The target was a Glyoxalase/Bleomycin resistance protein/Dioxygenase superfamily protein.

Target sequence: MLTSFYPVICTPRIQESRAFYTDLLGFAPTFEADWYVSLRRPGPLPYELALLDPAHPTLPEAYRTPVRGLLLNLEVEDVDAEWERLVVGEGLKPELELRDEDFGQRHFIVADPGGVLVDVITPIPPSGDFAAQYVPAGDRPEAPTRTRTGVHSARDQDPRAAMDG

Starting binder: VVRFNEDGTVPTMDSSVDDVLAWGRRIKRNSSSRAAMRAMRFMIRGELASVSATRAELMRERAAGEDVSEEDIRLLSRQMREFREILR

Computed backbone of the complex, before any changes:
Amino acid sequence: MLTSFYPVICTPRIQESRAFYTDLLGFAPTFEADWYVSLRRPGPLPYELALLDPAHPTLPEAYRTPVRGLLLNLEVEDVDAEWERLVVGEGLKPELELRDEDFGQRHFIVADPGGVLVDVITPIPPSGDFAAQYVPAGDRPEAPTRTRTGVHSARDQDPRAAMDG
Amino acid sequence: VVRFNEDGTVPTMDSSVDDVLAWGRRIKRNSSSRAAMRAMRFMIRGELASVSATRAELMRERAAGEDVSEEDIRLLSRQMREFREILR
């Protein structure tokens, strides 16, 4: 049985990255050394990550390199508030400016000191092509009734939505 | 942040093998926090890997006919066993 899951991010910039996650993103340290830092978000859910010096010999030699191509998704209650706090207030450079995506997220992206992307996201209803699915009145068999997405529909678990690639 | 050594010191990248062994034994003996156990396992696995690589190099040099220290090979073998014991 899986008892925990957390990424270990290889970076030579241990202290700078620690400060980024603790001072800006609300993580708290649970262990600190010059070669390894473990971090956890306060709260009931086990949101953890760690930072590791890539020169540490626990890594196979061919893999002793700073991480590349990693993006962390942080879903937040209010991404506009996070934009104002992180980009406007703290001056972080956005790698992607705050925007809506037709597939259902409002988000922006910043980078940690080691080049790890942090995608800060608030889910939103899908738009674009989905909104364009309205059936023209001339071809409809009946006048449209309000087709709602009710609260109970939000609780339904669609097997296609649960899988999976 | 929790300190795990009796003197409050966590090993660094430059700490001796004996210091790392003593620390690993203390963390395991005290059954400290989950974070402490994870950090201990990372350090011990790294030291085991380093000691194993050094021993393997000496074994290759000996097989090639070089004059190598048998005492050093025995020391490294003992250190490997001690690290493996902590990891059990």
């Amino acid at each position: 049985m899986l008892t925990s899951f957390y990424p270990v991010i290889c970076t030579p910039r241990i202290q700078e990255s620690r400060a980024f996650y603790t001072d800006l993103l609300g993580f708290a340290p649970t262990f600190e050394a010059d070669w390894y830092v473990s971090l956890r978000r306060p709260g009931p859910l086990p949101y953890e990550l760690a930072l590791l010096d890539p020169a540490h010999p626990t890594l196979p030699e061919a893999y002793r390199t700073p991480v590349r191509g990693l993006l962390l998704n942080l879903e937040v209650e209010d991404v506009d508030a996070e934009w104002e706090r992180l980009v406007v207030g703290e001056g972080l450079k956005p790698e992607l400016e705050l925007r809506d995506e037709d597939f259902g997220q409002r988000h922006f992206i910043v980078a940690d000191p080691g080049g790890v992307l942090v995608d800060v996201i608030t889910p939103i209803p899908p738009s674009g092509d989905f909104a364009a699915q309205y059936v023209p009145a001339g071809d409809r068999p009946e006048a449209p009734t309000r087709t709602r997405t009710g609260v109970h529909s939000a609780r339904d678990q669609d097997p296609r939505a649960a899988m999976d690639g | 942040v929790v300190r795990f050594n009796e003197d409050g010191t966590v090993p660094t990248m430059d700490s001796s093998v004996d210091d790392v062994l003593a620390w690993g034994r203390r963390i395991k003996r005290n059954s400290s926090s989950r974070a402490a156990m994870r950090a201990m396992r990372f350090m011990i696995r790294g030291e085991l890997a380093s000691v194993s690589a050094t021993r393997a190099e000496l074994m290759r040099e000996r097989a090639a006919g070089e004059d190598v220290s048998e005492e050093d090979i025995r020391l490294l073998s003992r250190q490997m066993r001690e690290f493996r014991e902590i990891l059990r």

All structures and binding outcomes here were predicted by computer, not measured.

## Step 1: Phe4Asp

Binder mutation Phe4Asp versus the starting design: a tie in predicted binding. The loop phenylalanine had only grazed target Phe31, and aspartate found no lasting partner, so there was probably little to lose. The starting design was retained.

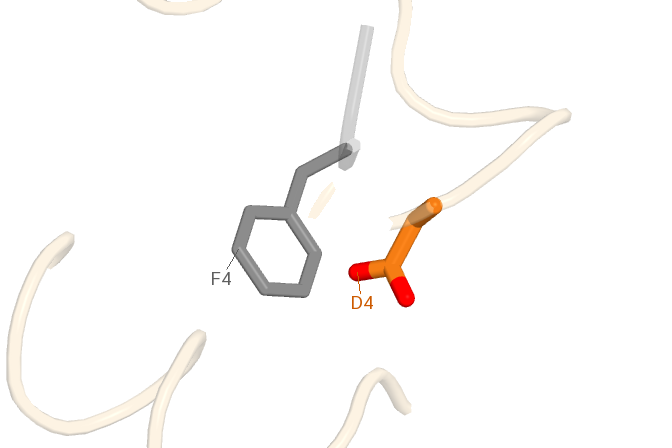
Phe4Asp, with the old binder laid onto the new pose, the old side chain gray and the new orange; target residues, blue in close-ups, were too distant to draw. These views use one predicted model apiece and draw its polar contacts as dashes; the discussion ignores those that don't recur across predictions.

## Step 2: Ala39Gly

Given Ala39Gly, the variant was expected to fall far short of the starting design in binding. In helix 2, the alanine's methyl group had nestled against target Phe31 and Tyr36. The variant could not be placed reliably, perhaps because glycine both removed that packing and loosened the helix.

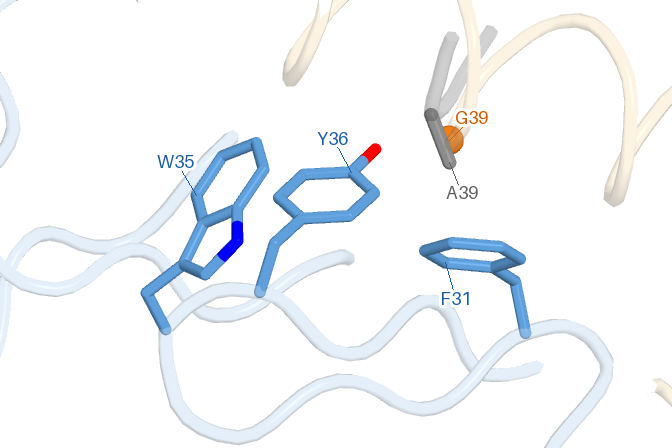
Ala39Gly beside target Phe31, Trp35 and Tyr36.

## Step 3: Arg34Asn + Gly46His

Arg34Asn + Gly46His made predicted binding worse. In helix 2, Arg34 had formed a salt bridge with target Glu48, while Gly46 lay at the edge of target His56, Pro57 and Thr58. Lost charge or crowding by histidine could have been responsible, but the variant's pose was uncertain and neither mutation was tested alone.

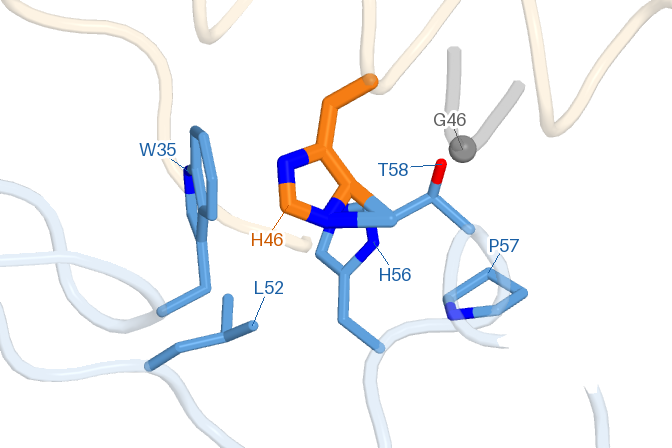
Gly46His near target His56, Pro57 and Thr58.

## Step 4: Val2Ser

Val2Ser versus the starting design: advantage to the variant in predicted binding. The loop valine had made no lasting contact, whereas serine brushed target Glu32. A small polar group may have suited that acidic neighbor, though so light a touch explained little, especially as binder Arg34 lost its salt bridge. The variant became the best design so far.

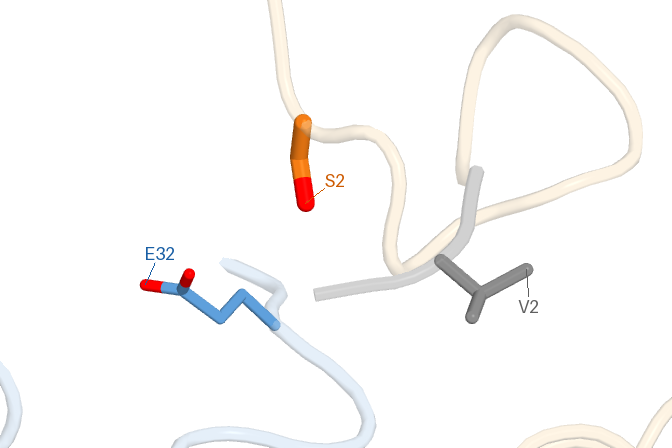
Val2Ser near target Glu32, with the old binder laid onto the new pose.

## Step 5: Arg45Gln

With Arg45Gln, binding was expected to fall well below that of the best design so far. From helix 2, arginine had hydrogen-bonded to both the backbone and side chain of target Thr58. Glutamine kept no lasting contact, probably because it was too short, and binder Phe42 also lost its packing against target Val8.

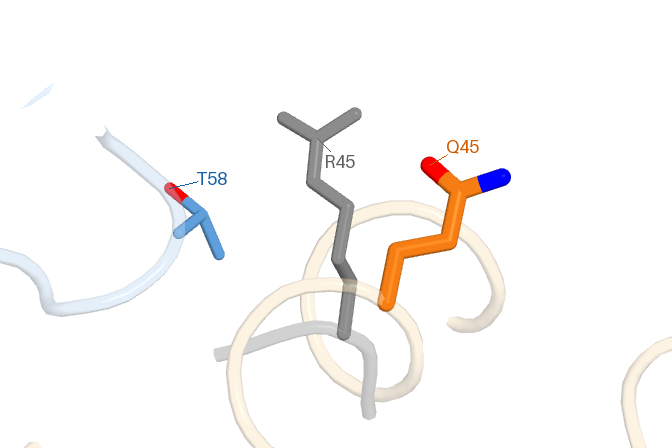
Arg45Gln beside target Thr58.

## Step 6: Ile86Val

Ile86Val weakened computed binding. Neither residue at this helix 3 position engaged the target steadily, although binder Phe42 lost contact with target Leu52. The direct contacts did not explain the result; a change in the binder's own packing was one possibility.

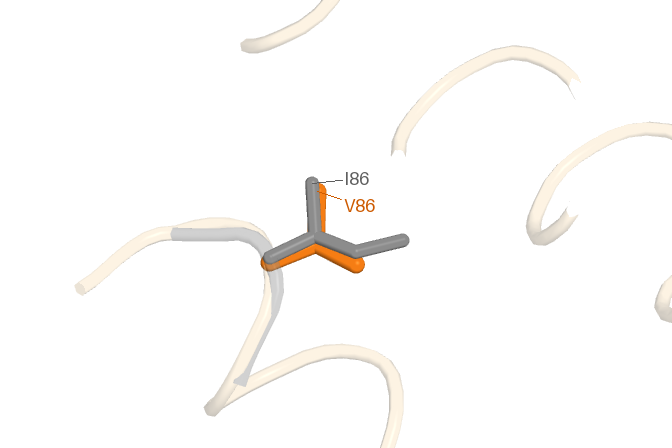
Ile86Val, with no target residue near enough to draw.

## Step 7: Met13Lys + Ala35Asp + Ala36Ile + Arg45Leu

In predicted binding, Met13Lys + Ala35Asp + Ala36Ile + Arg45Leu lost to the best design so far. In the binder's loop, Lys13 gave up methionine's contact with target His56 but gained a salt bridge to Asp53 and a backbone hydrogen bond to Asp34. In helix 2, Ile36 only skimmed target Phe31, as alanine had. Binder Asp35 brought a negative charge near target Glu48, and Leu45 could not replace arginine's hydrogen bonds to target Thr58. Those costs plausibly outweighed the gains.

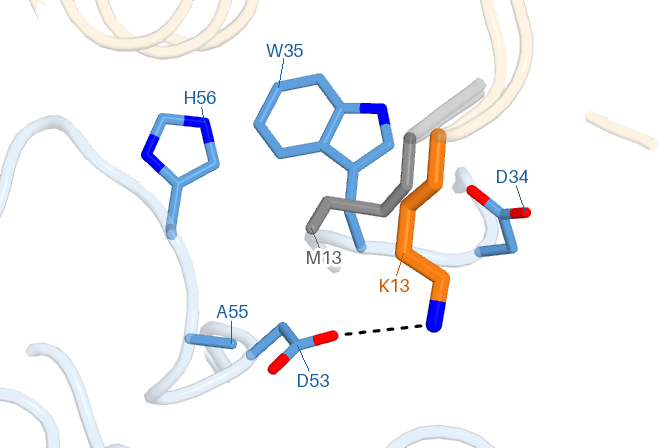
Met13Lys among target Asp34, Trp35, Asp53 and His56.

## Step 8: Ala49Asn

Given Ala49Asn, the variant was expected to surpass the best design so far in binding. The helix 2 alanine had scarcely reached target Pro57, whereas asparagine hydrogen-bonded to its backbone. An amide can donate to an exposed carbonyl, which likely helped here. Binder Arg34 also gained a hydrogen bond to target Ser4. Asn49 was carried forward alongside Ser2.

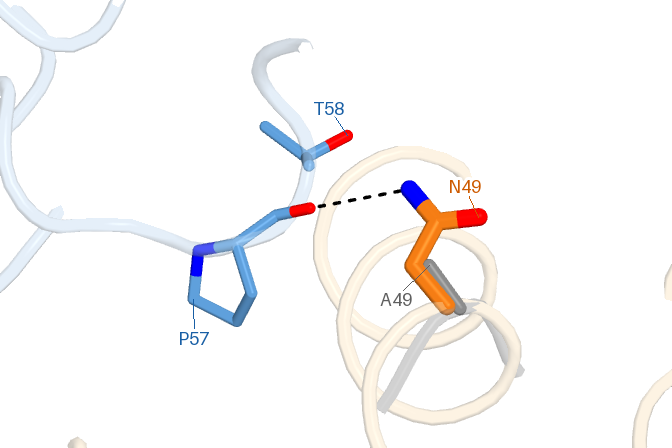
Ala49Asn beside target Pro57 and Thr58.

## Step 9: Pro11Ile + Ala39Leu

Pro11Ile + Ala39Leu made modelled binding far worse. Loop residue Pro11 had made a backbone hydrogen bond to target Trp35, and Ala39 had fitted against target Phe31 and Tyr36. No dependable pose emerged. Together with step 2, this suggested that position 39 had room for about a methyl group, although losing proline's rigidity could also have been the cause.

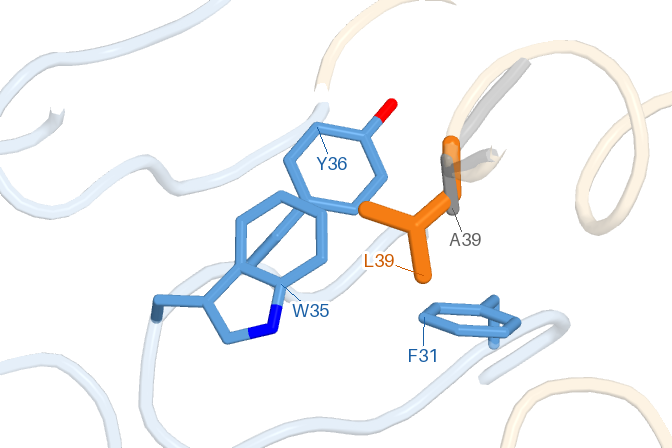
Ala39Leu by target Phe31, Trp35 and Tyr36, with the variant laid onto the earlier pose.

## Step 10: Arg38Ser + Asn49Asp

Arg38Ser + Asn49Asp versus the best design so far: a large predicted advantage to the existing design. In helix 2, Arg38 had hydrogen-bonded to target Ser4 and Tyr6, lain against the tyrosine and paired with Glu48. Serine lacked that reach and charge, while aspartate lacked the donor that Asn49 had offered target Pro57. Either loss may have mattered, but the variant's placement was too uncertain to tell.

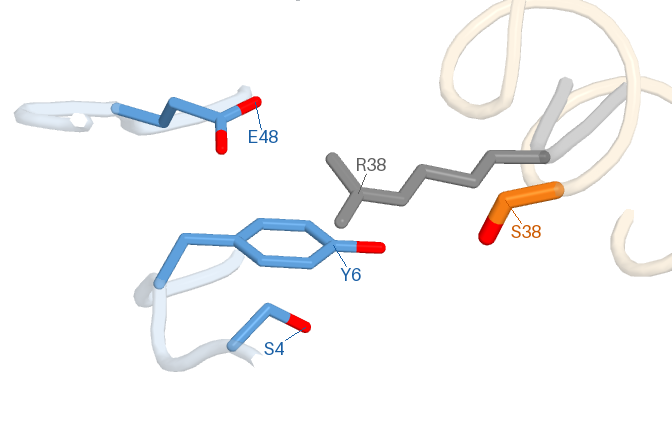
Arg38Ser by target Ser4, Tyr6 and Glu48, with the variant laid onto the earlier pose.

## Step 11: Pro11Leu + Met13Phe + Ala35Lys + Ala36Gly

Given Pro11Leu + Met13Phe + Ala35Lys + Ala36Gly, binding was expected to fall far short of the best design so far. The original loop residues had engaged target Trp35 and His56, and the helix 2 alanines had rested on target Thr30 and Phe31. The new contacts could not be trusted. A reshaped loop, crowding or a less stable helix were all plausible causes.

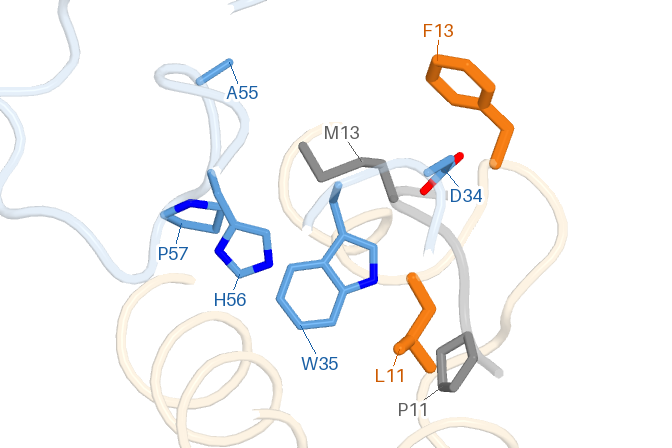
Pro11Leu + Met13Phe near target Asp34, Trp35 and His56, with the variant laid onto the earlier pose.

## Step 12: Val10Ile + Met13His + Arg34Lys + Ala36Val

Val10Ile + Met13His + Arg34Lys + Ala36Val sharply weakened predicted binding. In the binder's loop, Ile10 preserved contact with target Phe31, but His13 traded packing against target Trp35 and His56 for a hydrogen bond to Asp34. In helix 2, Lys34 lost the hydrogen bond to target Ser4, Val36 only grazed target Phe31, and Phe42 lost its backbone bond to target Thr58. The new polar contact apparently could not compensate.

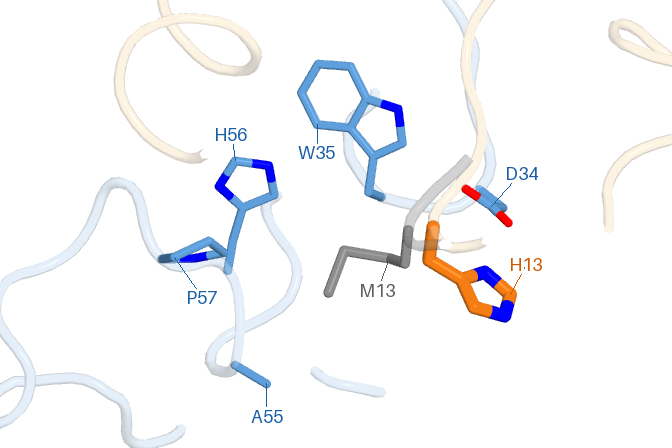
Met13His near target Asp34, Trp35 and His56.

## Step 13: Val10Ile + Glu47Gly

Val10Ile + Glu47Gly versus the best design so far: advantage to the variant in computed binding. Like valine, Ile10 lay against target Phe31, while position 47 in helix 2 had no lasting contact before or after. Binder Met13 gained contact with target Asp53, but Arg34 and Phe42 lost their interactions with target Ser4 and Trp35, respectively. These shifts offered no clear explanation, and neither mutation could be credited alone. Both were kept.

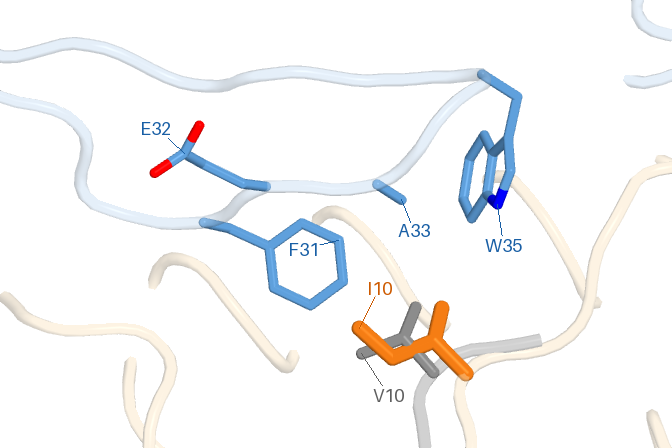
Val10Ile near target Phe31, Ala33 and Trp35.

## Step 14: Phe42Leu + Met43Glu

With Phe42Leu + Met43Glu, the variant was expected to roughly equal the best design so far in binding. In helix 2, the smaller Leu42 still met target Tyr36 and Thr58 but no longer Val8 or Leu52. Binder Glu43 maintained packing against target Trp35 and added a hydrogen bond to His56. Gains and losses may have cancelled, and the pair was not kept.

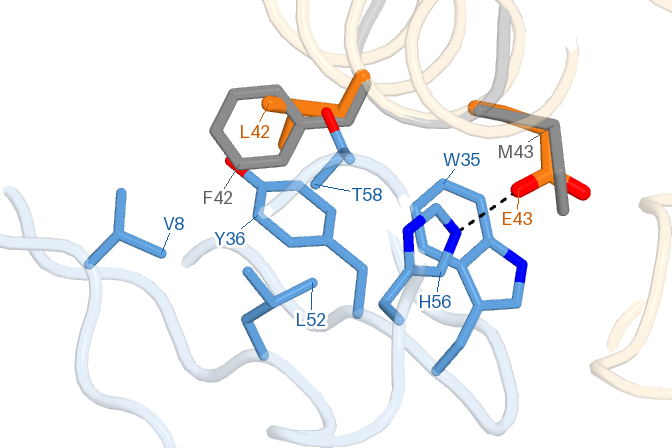
Phe42Leu + Met43Glu among target Trp35, Tyr36, His56 and Thr58.

## Step 15: Phe4Asp

Phe4Asp, now in the updated binder, made essentially no difference to predicted binding. Neither side chain held a lasting target contact, consistent with the tolerant loop position seen in step 1. The mutation was not carried forward from this step.

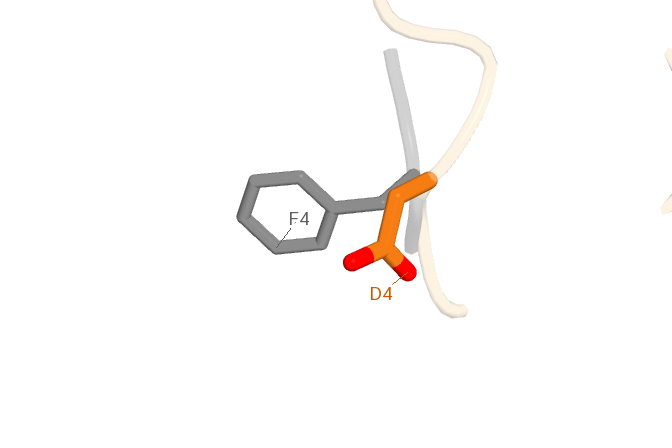
Phe4Asp, with no target residue near enough to draw.

## Step 16: Thr12Ser

Thr12Ser versus the best design so far: a predicted tie. Both loop residues only brushed target Asp34 and Trp35, suggesting that threonine's extra methyl group contributed little. Binder Phe42 regained contact with target Trp35, but the best design so far stayed unchanged.

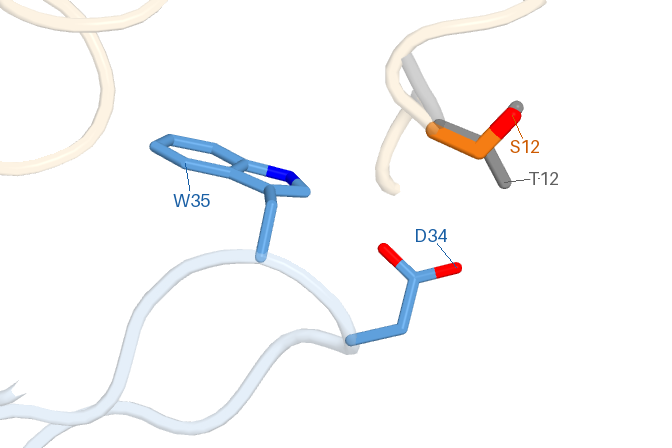
Thr12Ser beside target Asp34 and Trp35.

## Step 17: Phe4Asp + Thr12Ser + Phe42Leu + Met43His

Given Phe4Asp + Thr12Ser + Phe42Leu + Met43His, the variant was expected to bind better than the best design so far. Binder Asp4 and Ser12 remained peripheral, and Leu42 behaved as in step 14. Binder His43 kept methionine's contact with target Trp35 and both packed against and hydrogen-bonded to target His56. In helix 1, Trp23 gained contact with target Trp35, while binder Arg45 lost its bond to the backbone of target Thr58.

Glutamate at position 43 had also bonded to target His56, so the histidine ring's extra packing was a tempting explanation. However, Met43His was never tested alone, and the mutations may have cooperated. All four were kept.

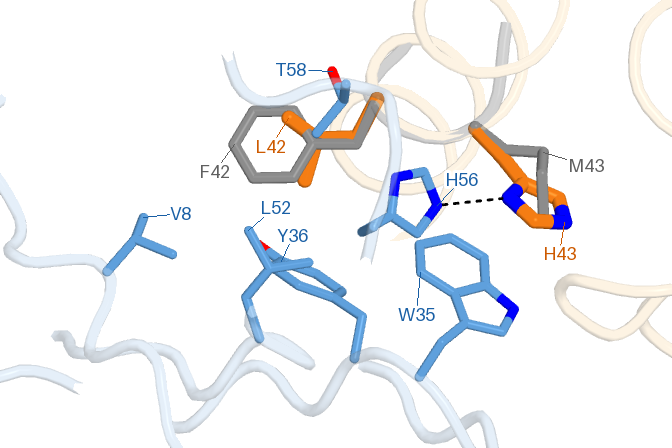
Phe42Leu + Met43His among target Trp35, Tyr36, His56 and Thr58.

## Step 18: Val1Ala + Met13Gln + Ala35His + Leu42Arg

Val1Ala + Met13Gln + Ala35His + Leu42Arg made predicted binding much worse. In the binder's loop, Val1 had rested on target Pro29, and Met13 on target Trp35, Asp53, Ala55 and His56. In helix 2, Ala35 had met target Thr30, and Leu42 target Tyr36 and Thr58. The variant had no reliable placement, possibly because polar or charged groups replaced so much nonpolar packing.

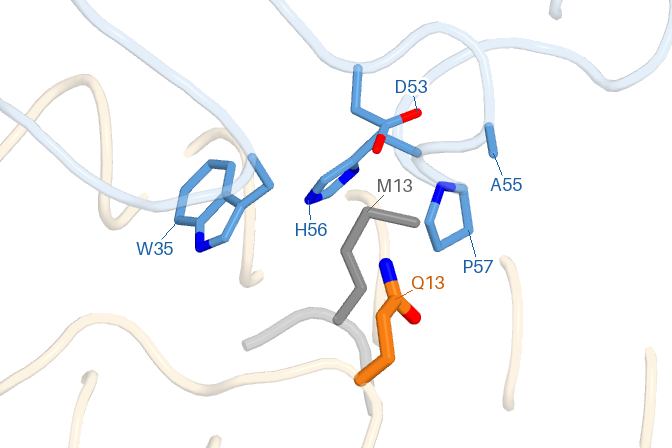
Met13Gln near target Trp35, Asp53 and His56, with the variant laid onto the earlier pose.

## The best design and what the predictions favored

The best design overall came from step 17 and carried Val2Ser + Phe4Asp + Val10Ile + Thr12Ser + Phe42Leu + Met43His + Glu47Gly + Ala49Asn. It was predicted to bind far better than the start, with a confidently modelled interface.

Final binder: VSRDNEDGTIPSMDSSVDDVLAWGRRIKRNSSSRAAMRAMRLHIRGGLNSVSATRAELMRERAAGEDVSEEDIRLLSRQMREFREILR

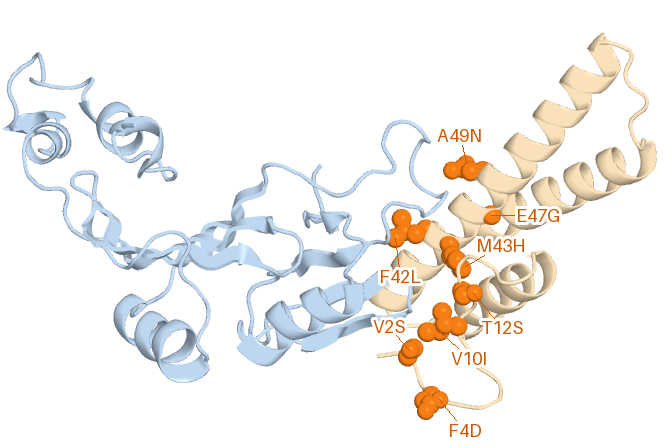
The final complex, with the target pale blue, the binder pale orange and side chains that differ from the start as orange spheres.

The predictions favored close nonpolar packing against target Phe31, Trp35 and Tyr36, supplied by binder Ile10, Met13, Trp23, Ala36, Ala39 and leucine or phenylalanine at 42. Binder Pro11 added a backbone hydrogen bond. Around this patch, they favored polar groups with suitable reach: Arg38 for target Ser4, Tyr6 and Glu48, His43 for target His56, Arg45 for target Thr58, and Asn49 for the backbone of target Pro57.

Single mutations gave the clearest support for binder Ser2, Ala39, Arg45, Asn49 and, away from the interface, Ile86. Combined mutations argued more tentatively against replacing binder Pro11, Met13 or Arg38, enlarging the helix 2 alanines at 35, 36 and 39, putting a charge at 42, or placing an acidic side chain near target Glu48.